# Substitutions in a nanobody directed at a Brevibacterium DUF47 protein

The target was a DUF47 domain-containing protein from Brevibacterium.

Target sequence: MRLRRTPQDTQLFARCTELAELIQGCNLVLAELSGIPADARQQAGARMQELTDQADAALGAITRQLRENYITPLDRGDFFALADHLREVCYQLESVSFAMTSQVFDELPAGVPEMLAVLSHQSDQTLRMTRRLQGHYDQWDYVETMDRLHLRAISLSQSIADAVPLSRRGLTYTAASMQLASSFTQASASFKDVGRIAAAIALKES

Starting nanobody, numbered sequentially along the chain: QVQLVESGGGLVQPGRSLRLSCAASGYDITFSRMAWYRQAPGKQRELVASINFFGSTDYADSVKGRFTISRDNGKNTVYLQMNSLKPEDTAVYYCNVRPHDYWGQGTQVTVSS

Co-folded model of the target and the binder:
């Protein structure tokens, strides 16, 4: 059976790409936070709420279009799950930004630039996946990449956790550093969850 | 209160140029995808050009090479430079903000001999 591309179908996929663009916006804010003094981080991080508000609006727009269209290009449950998990990545990146703004961090812990690089790579690959999704439902290279990058995020988080007690900076610094390491792992896991939805789509559409 | 105000439309001869502006108020466009749509009489509204917040652009085939979308986030404004205008470019041009789907009221562009 030949699938016909319609303007409504193209718009749905474009809105998923726009969610992935918002994820990249979140990564730009995290990169900014890593490069500024501690006393500026809280105000710079406030932009994350604007991005999560836009992610909510994007999901709302997708949900309305799914309700209005009798025929959709994919299972409407899978499309909704994909969009909802893309939005959830934005919220997880916001949690990272909150952890980075802790006043106990005069300097951010060693390993933060490497973790941000992992999240940025996951973000770039997610954007590429959304751009290709219409007509290319078998994105197995994306699924494998999300899994591999999540394992690297776990390894980097463990390295941060191992180094923090040796810093001898006290209990408050240790607690904030562990929160930050956990937030990086959870953000990376949210990309892996998007990969799980992409795998489900690939299995159904093959 | 979000407002998008288009300006720069008018009547021009074929081959001439116009520059459209869309000034946003009550909404910061910095992280939004901005777009220009047009609607000719009796036709459906169609995408003309869009620009994401990284500056990456996309164009309808009928306008590629003639139209250029740009943004100035400092002025909260989006532009459409329209060169080598043709009679088939005659339409009401609308500014759009994604994902909220805010729309302007439109500006008329008429290309006639």
């Amino acid at each position: 059976m030949r699938l016909r591309r319609t303007p409504q179908d193209t718009q749905l996929f474009a809105r998923c790409t726009e969610l992935a663009e918002l994820i990249q916006g979140c990564n730009l804010v995290l990169a900014e936070l890593s490069g500024i003094p501690a006393d500026a981080r809280q105000q710079a991080g406030a932009r994350m709420q604007e991005l999560t508000d836009q992610a909510d609006a994007a999901l709302g727009a997708i949900t309305r279009q799914l309700r209005e269209n009798y025929i959709t290009p994919l299972d409407r449950g899978d499309f909704f799950a994909l969009a909802d998990h893309l939005r959830e990545v934005c919220y997880q990146l916001e949690s990272v930004s909150f952890a980075m703004t802790s006043q106990v961090f005069d300097e951010l812990p060693a390993g933060v630039p490497e973790m941000l690089a992992v999240l940025s790579h996951q973000s770039d690959q997610t954007l590429r996946m959304t751009r290709r999704l219409q007509g290319h439902y078998d994105q197995w290279d994306y699924v494998e990449t999300m899994d591999r990058l999540h394992l690297r995020a776990i390894s980097l988080s463990q390295s941060i956790a191992d180094a923090v007690p040796l810093s001898r900076r006290g209990l408050t610094y240790t607690a904030a550093s562990m929160q930050l390491a956990s937030s990086f792992t959870q953000a990376s896991a949210s990309f892996k969850d998007v990969g799980r939805i992409a795998a489900a789509i690939a299995l159904k559409e093959s | 209160q979000v407002q998008l105000v288009e300006s720069g439309g008018g009547l021009v001869q074929p081959g001439r140029s116009l520059r459209l502006s869309c000034a946003a108020s009550g909404y910061d466009i910095t992280f939004s995808r901005m777009a220009w749509y047009r609607q000719a009489p009796g036709k459906q509204r169609e995408l003309v050009a869009s620009i994401n917040f990284f500056g990456s652009t996309d164009y309808a085939d009928s306008v590629k090479g003639r139209f250029t979308i740009s943004r100035d986030n400092g002025k909260n404004t989006v532009y459409l430079q329209m060169n080598s205008l043709k009679p088939e470019d005659t339409a009401v041009y609308y500014c759009n903000v994604r994902p909220h789907d805010y729309w302007g009221q439109g500006t008329q562009v008429t290309v006639s001999s």

All structures and binding outcomes are computational predictions, not measurements.

## 1. Arg98Ile

Arg98Ile, in CDR3, was predicted to diminish binding sharply relative to the starting design. Arg98 had formed a salt bridge with target Glu18 and packed against target Arg15 despite their like charges. Isoleucine cannot form that bridge, but the variant could not be placed reliably on the target, leaving the cause uncertain.

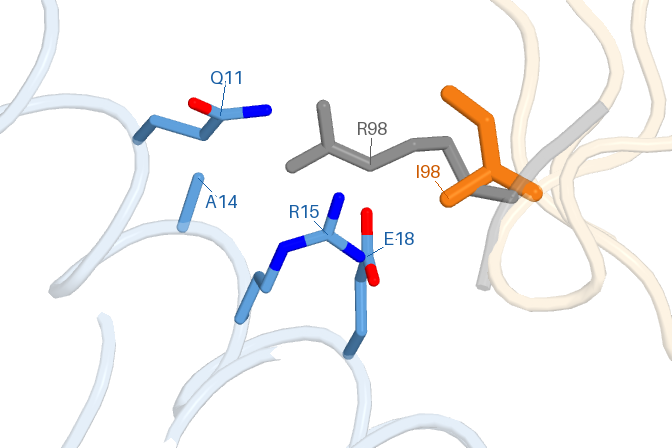
Arg98Ile with the old side chain in gray, the new one in orange, and target Gln11, Ala14, Arg15 and Glu18 in blue. Throughout, dashed lines are the polar contacts of just the one model drawn; the discussion ignores those that don't recur across predictions.

## 2. Asn52Ser/Pro99Ala

With Asn52Ser/Pro99Ala, predicted affinity increased, and this variant became the current lead. In CDR2, Ser52 only grazed target Glu21, which Asn52 had hydrogen-bonded. In CDR3, Ala99 kept proline's packing on target Gln54 but not on Ala57 or Ala58. Both smaller residues made less contact, so the gain may have been indirect: binder Tyr27 acquired a hydrogen bond to target Glu50, and binder Asp28 no longer sat near that like charge.

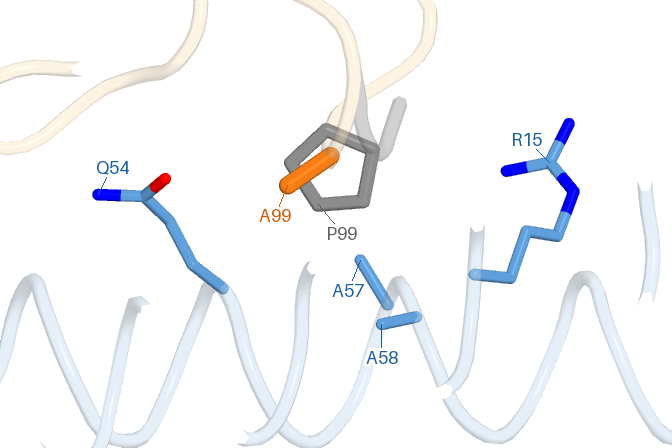
Pro99Ala with target Arg15, Gln54, Ala57 and Ala58.

## 3. Ser52Ile/Ala99Gly

Ser52Ile/Ala99Gly was computed to be highly unfavorable. No dependable binding mode emerged. Branched isoleucine may have crowded target Glu21, while glycine removed the methyl group beside target Gln54 and may have loosened CDR3.

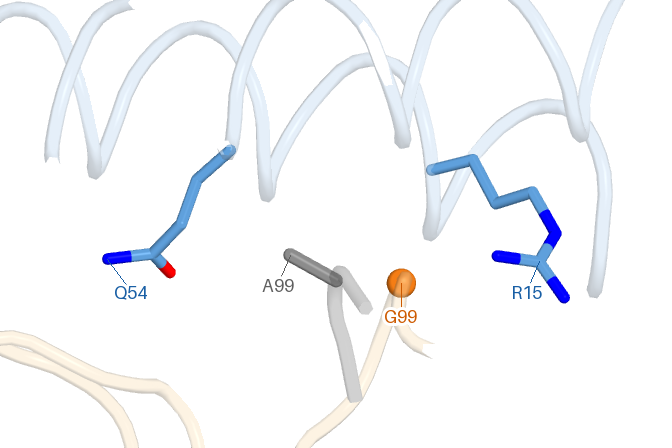
Ala99Gly, laid onto the earlier design's pose, with target Arg15 and Gln54.

## 4. Tyr27Phe/Ser56Pro

Predicted binding was much weaker for Tyr27Phe/Ser56Pro, and its position on the target was uncertain. Phenylalanine lacks the hydroxyl with which CDR1 Tyr27 could bond to target Glu50. Ser56 had scarcely contacted target Arg131, but proline may have distorted CDR2. Neither effect was isolated.

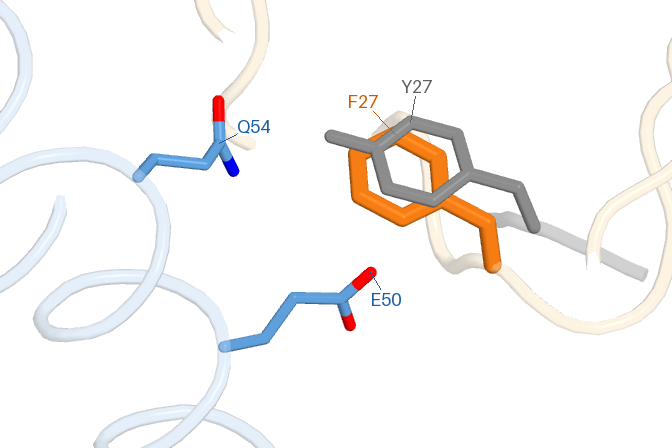
Tyr27Phe with target Glu50 and Gln54.

## 5. Phe53Trp/Phe54Lys

Phe53Trp/Phe54Lys greatly underperformed the current lead in silico. In CDR2, Phe53 had rested on target Glu21, Gln24, Gly25 and Leu28, and Phe54 on Glu21 and Leu127. The modelled complex was unreliable, but tryptophan may have been too large, or lysine a poor replacement for nonpolar packing.

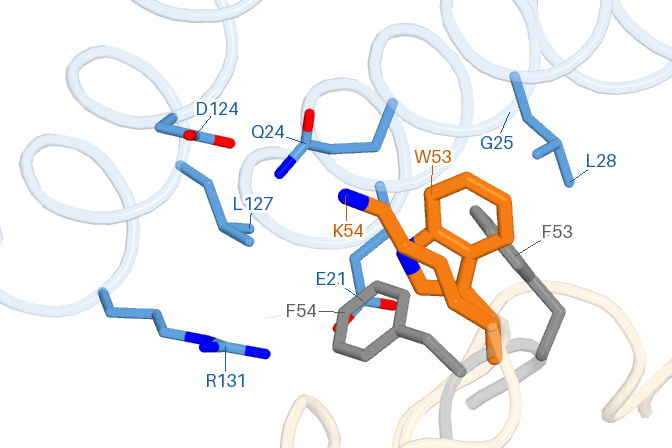
Phe53Trp/Phe54Lys with target Glu21, Gln24, Gly25, Leu28 and Leu127.

## 6. Tyr27Lys/Phe31Met

Predicted affinity decreased with Tyr27Lys/Phe31Met, and the current lead was retained. Lys27 replaced tyrosine's hydrogen bond and packing on target Glu50 with a salt bridge. Met31, also in CDR1, still touched target Arg47 and Leu51 but no longer Gly25, Leu28 or Val29. Hydrogen bonds from binder Ser32 and His100 also disappeared, and the new charge pair apparently did not compensate.

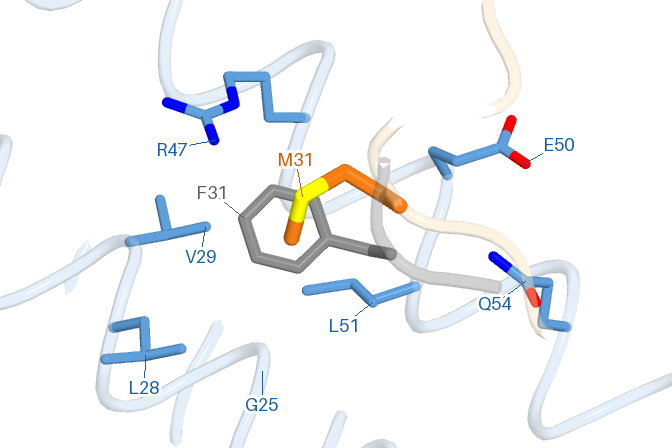
Phe31Met with target Gly25, Leu28, Val29, Arg47 and Leu51.

## 7. Arg98Leu/His100Pro

Arg98Leu/His100Pro left predicted binding essentially unchanged and was not kept. Leu98 gave up the salt bridge to target Glu18 but packed on Gln11, Ala14 and Arg15, bonding to the last through the backbone. Pro100 lost histidine's contacts with target Glu50, Asp53 and Gln54. Gains and losses may have cancelled.

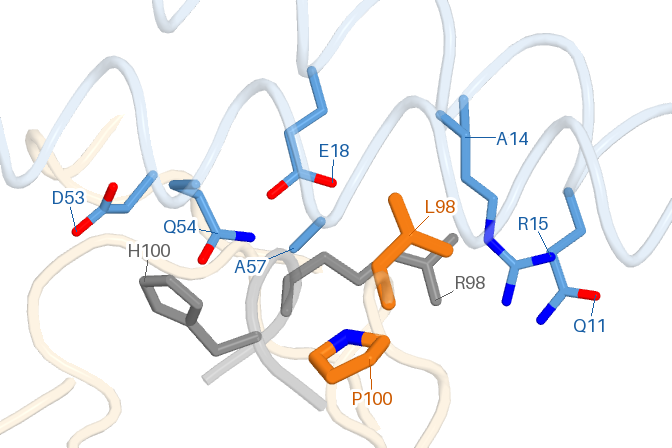
Arg98Leu/His100Pro with target Gln11, Ala14, Arg15, Glu18, Asp53 and Gln54.

## 8. Phe54Leu

Phe54Leu was predicted to boost binding and was carried forward. Leucine stayed against target Glu21 and exchanged contact with Leu127 for Gln24, while binder Arg33 regained a salt bridge to target Glu18. The smaller nonpolar side chain may have let CDR2 settle better against this helix.

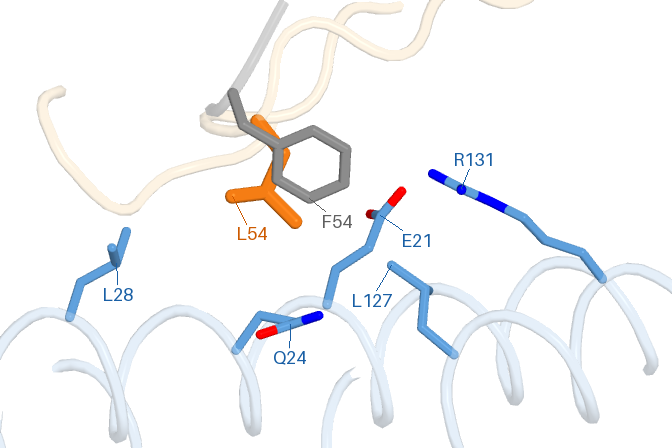
Phe54Leu with target Glu21, Gln24, Leu28 and Leu127.

## 9. Phe31Ser/Ser56Tyr

Phe31Ser/Ser56Tyr was computed to be unfavorable. Ser31 preserved a backbone hydrogen bond to target Gln54 but lost all packing on Gly25, Val29, Arg47 and Leu51. Tyr56 added packing on target Glu21, Leu127 and Arg131, which probably could not offset the missing nonpolar side chain at binder position 31.

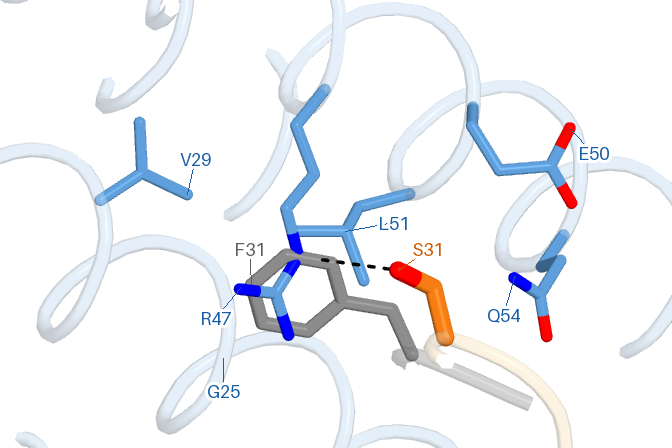
Phe31Ser with target Gly25, Val29, Arg47, Leu51 and Gln54.

## 10. Phe53Tyr/Ser56Gln

For Phe53Tyr/Ser56Gln, predicted affinity fell steeply, and no trustworthy complex was obtained. Phe53 had packed on target Glu21, Leu22 and Gly25, where an added hydroxyl might be hard to accommodate. Ser56 had been peripheral, although a contribution from glutamine could not be excluded.

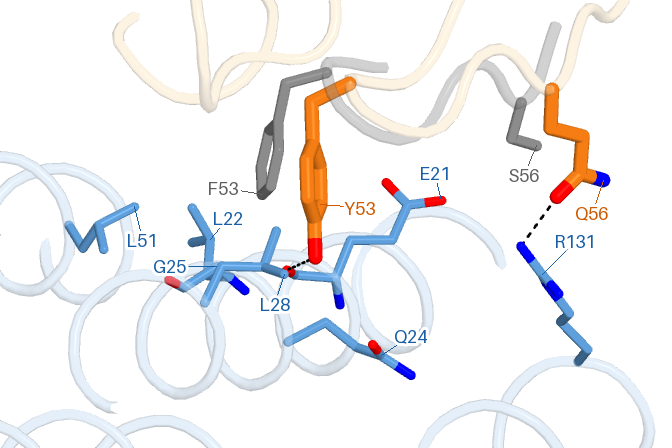
Phe53Tyr/Ser56Gln with target Glu21, Leu22, Gly25 and Arg131.

## 11. Ser52His/His100Lys

Ser52His/His100Lys underperformed in silico by a wide margin. His52 hydrogen-bonded to and packed on target Glu21, and Lys100 turned a hydrogen bond to target Glu50 into salt bridges with Glu50 and Asp53. However, CDR1 Arg33 lost its salt bridges to target Glu18 and Glu21. The larger residue at position 52 may have displaced it.

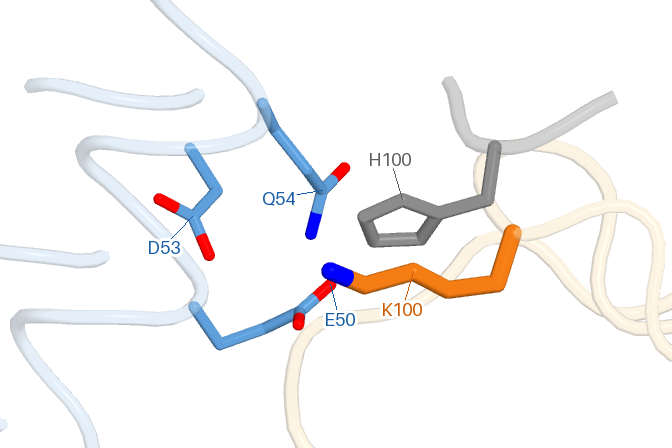
His100Lys with target Glu50, Asp53 and Gln54.

## 12. Ser52Thr/Phe53Tyr

Ser52Thr/Phe53Tyr was predicted to diminish binding severely, with no well-defined placement. Tyr53 again suggested that a hydroxyl suits the surface around target Leu22 and Gly25 poorly. Threonine also added bulk near target Glu21, so the responsibility could have been shared.

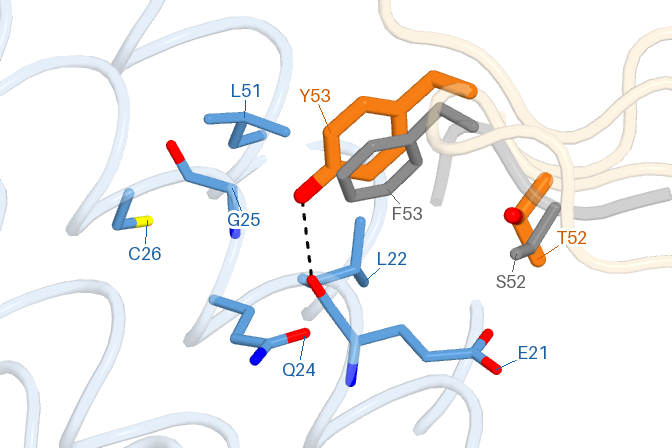
Ser52Thr/Phe53Tyr with target Glu21, Leu22, Gly25 and Leu51.

## 13. Tyr27His/His100Tyr

Tyr27His/His100Tyr outperformed the current lead in silico and replaced it. His27 made only marginal contact with target Glu50, giving up tyrosine's hydrogen bond and packing. Tyr100 kept a hydrogen bond to target Glu50 and added packing on Glu50, Gln54 and Ala57. Its broader ring plausibly helped, although the substitutions were not tested separately.

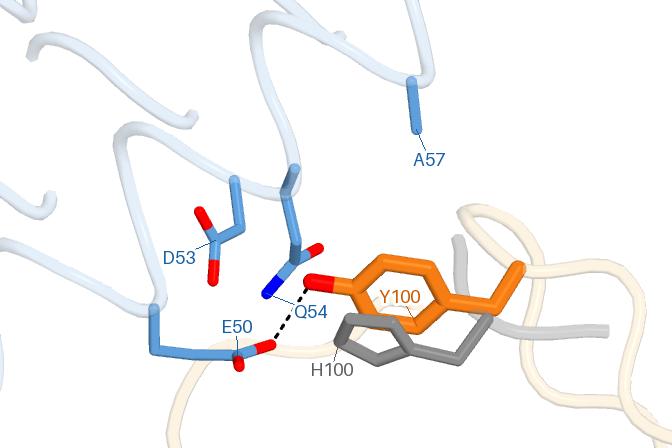
His100Tyr with target Glu50, Asp53, Gln54 and Ala57.

## 14. Arg33Lys/Leu54Arg

Predicted binding was far weaker with Arg33Lys/Leu54Arg. Lys33 kept the salt bridge to target Glu21 but not that to Glu18. Arg54 merely brushed target Gln24 and Leu28, whereas leucine had packed on Glu21 and Gln24. A new salt bridge between binder Asp101 and target Arg15 apparently did not make up for these losses.

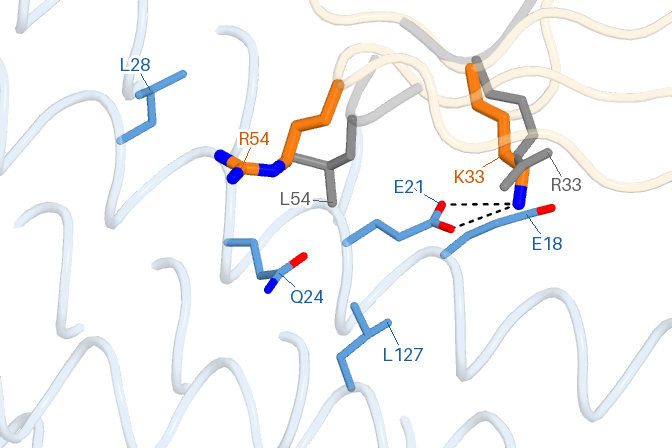
Arg33Lys/Leu54Arg with target Glu18, Glu21, Gln24 and Leu28.

## 15. Arg33Ser/Arg98Ile

Arg33Ser/Arg98Ile was computed to be roughly neutral and was not adopted. The salt bridges of both arginines vanished, leaving Ser33 hydrogen-bonded to target Glu18 and Ile98 packed on Arg15 and Glu18. The nanobody shifted, bringing framework Tyr37 and Glu46 against target Gln11 and Pro7, respectively. The contrast with variant 1 suggested that the effect of Ile98 depended on its surroundings.

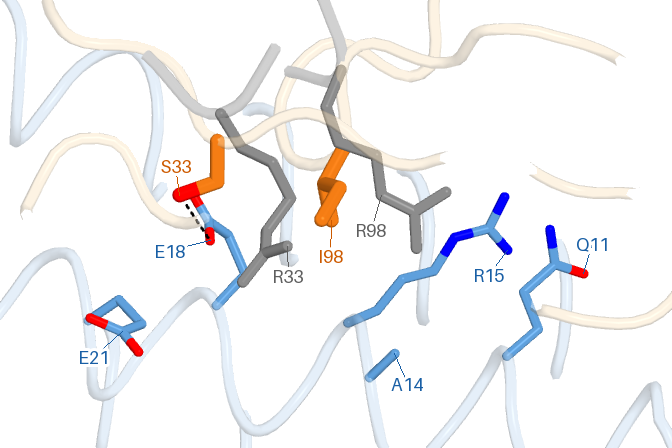
Arg33Ser/Arg98Ile with target Gln11, Arg15, Glu18 and Glu21.

## 16. Phe31Thr/Arg98Lys

Predicted affinity decreased greatly for Phe31Thr/Arg98Lys, whose binding mode was unresolved. Lysine conserved the charge near target Glu18, while threonine removed the ring that had covered target Gly25, Val29, Arg47 and Leu51. As with Ser31, a small polar residue may have left that patch underfilled.

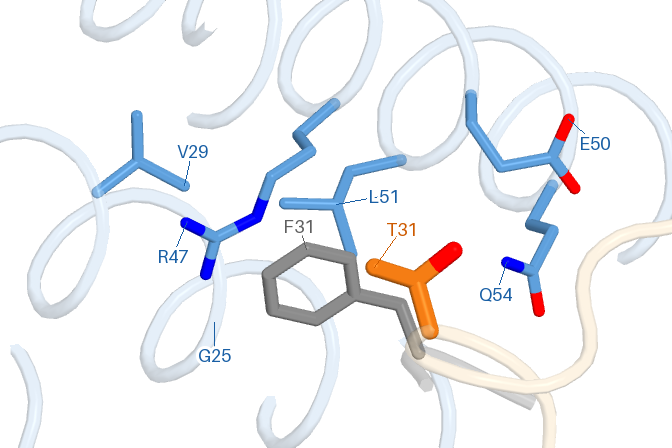
Phe31Thr with target Gly25, Val29, Arg47 and Leu51.

## 17. Leu54Asn/Ser56Arg

Leu54Asn/Ser56Arg was computed to be strongly unfavorable. Asn54 traded leucine's packing for a hydrogen bond to target Gln24, and binder Phe53 lost contact with target Leu22. Arg56 lay against the like-charged target Arg131. Reduced packing and repulsion may both have contributed.

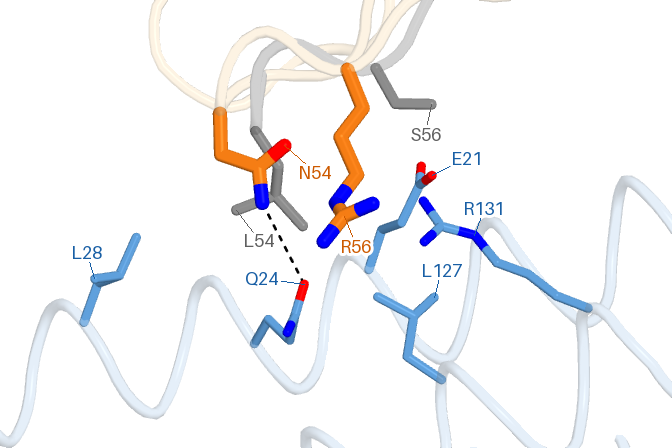
Leu54Asn/Ser56Arg with target Glu21, Gln24 and Arg131.

## 18. Phe31Leu/Arg98Ser

Predicted binding was stronger for Phe31Leu/Arg98Ser, which became the current lead. Leu31 left target Gly25 and Val29 but packed on Arg47, Glu50 and Leu51, and binder Phe53 also reached Leu51. Ser98 hydrogen-bonded to target Glu18 and, through the backbone, to Arg15, without arginine's like charge. Binder Ser32 and Ala99 gained hydrogen bonds, while Arg33 lost target Glu18. Rearranged packing, relief of repulsion or both may explain the gain.

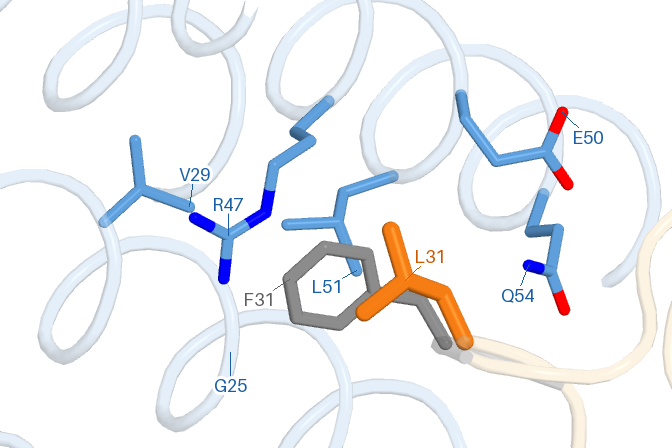
Phe31Leu with target Gly25, Val29, Arg47, Glu50, Leu51 and Gln54.

## Final design and features favored by the predictions

The best design overall was variant 18, carrying Tyr27His/Phe31Leu/Asn52Ser/Phe54Leu/Arg98Ser/Pro99Ala/His100Tyr. Its interface was modelled with confidence, and its predicted binding was far stronger than that of the starting nanobody.

Final sequence: QVQLVESGGGLVQPGRSLRLSCAASGHDITLSRMAWYRQAPGKQRELVASISFLGSTDYADSVKGRFTISRDNGKNTVYLQMNSLKPEDTAVYYCNVSAYDYWGQGTQVTVSS

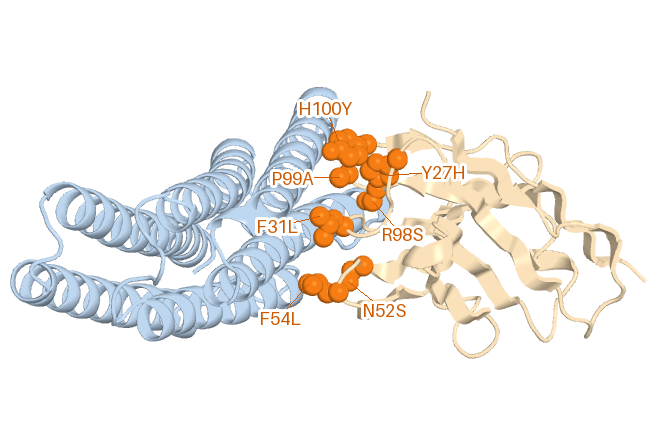
The final complex, with the target in pale blue, the binder in pale orange and side chains differing from the start as orange spheres.

On this helical surface, the predictions favored nonpolar side chains at three binder positions: leucine at 31 against target Arg47, Glu50 and Leu51, phenylalanine at 53 against Glu21, Leu22, Gly25 and Leu51, and leucine at 54 against Glu21 and Gln24. Tyrosine at 100 combined a hydrogen bond to target Glu50 with packing on Asp53, Gln54 and Ala57.

Small residues were favored at binder positions 52, 98 and 99. Ser98 and the Ala99 backbone bonded to target Glu18, Ser98 also to Arg15, and Ser32 and the Leu31 backbone to Gln54. Binder Arg33 supplied a salt bridge to target Glu21.

The predictions argued against small polar residues at 31, side chains larger than serine at 52, tyrosine or tryptophan at 53, polar or charged residues at 54, glycine at 99, and the replacements tried for Ser56. Adding lysine at 27 or 100 to pair with target Glu50 was also disfavored. These cautions all rest on paired substitutions, so each remains an inference.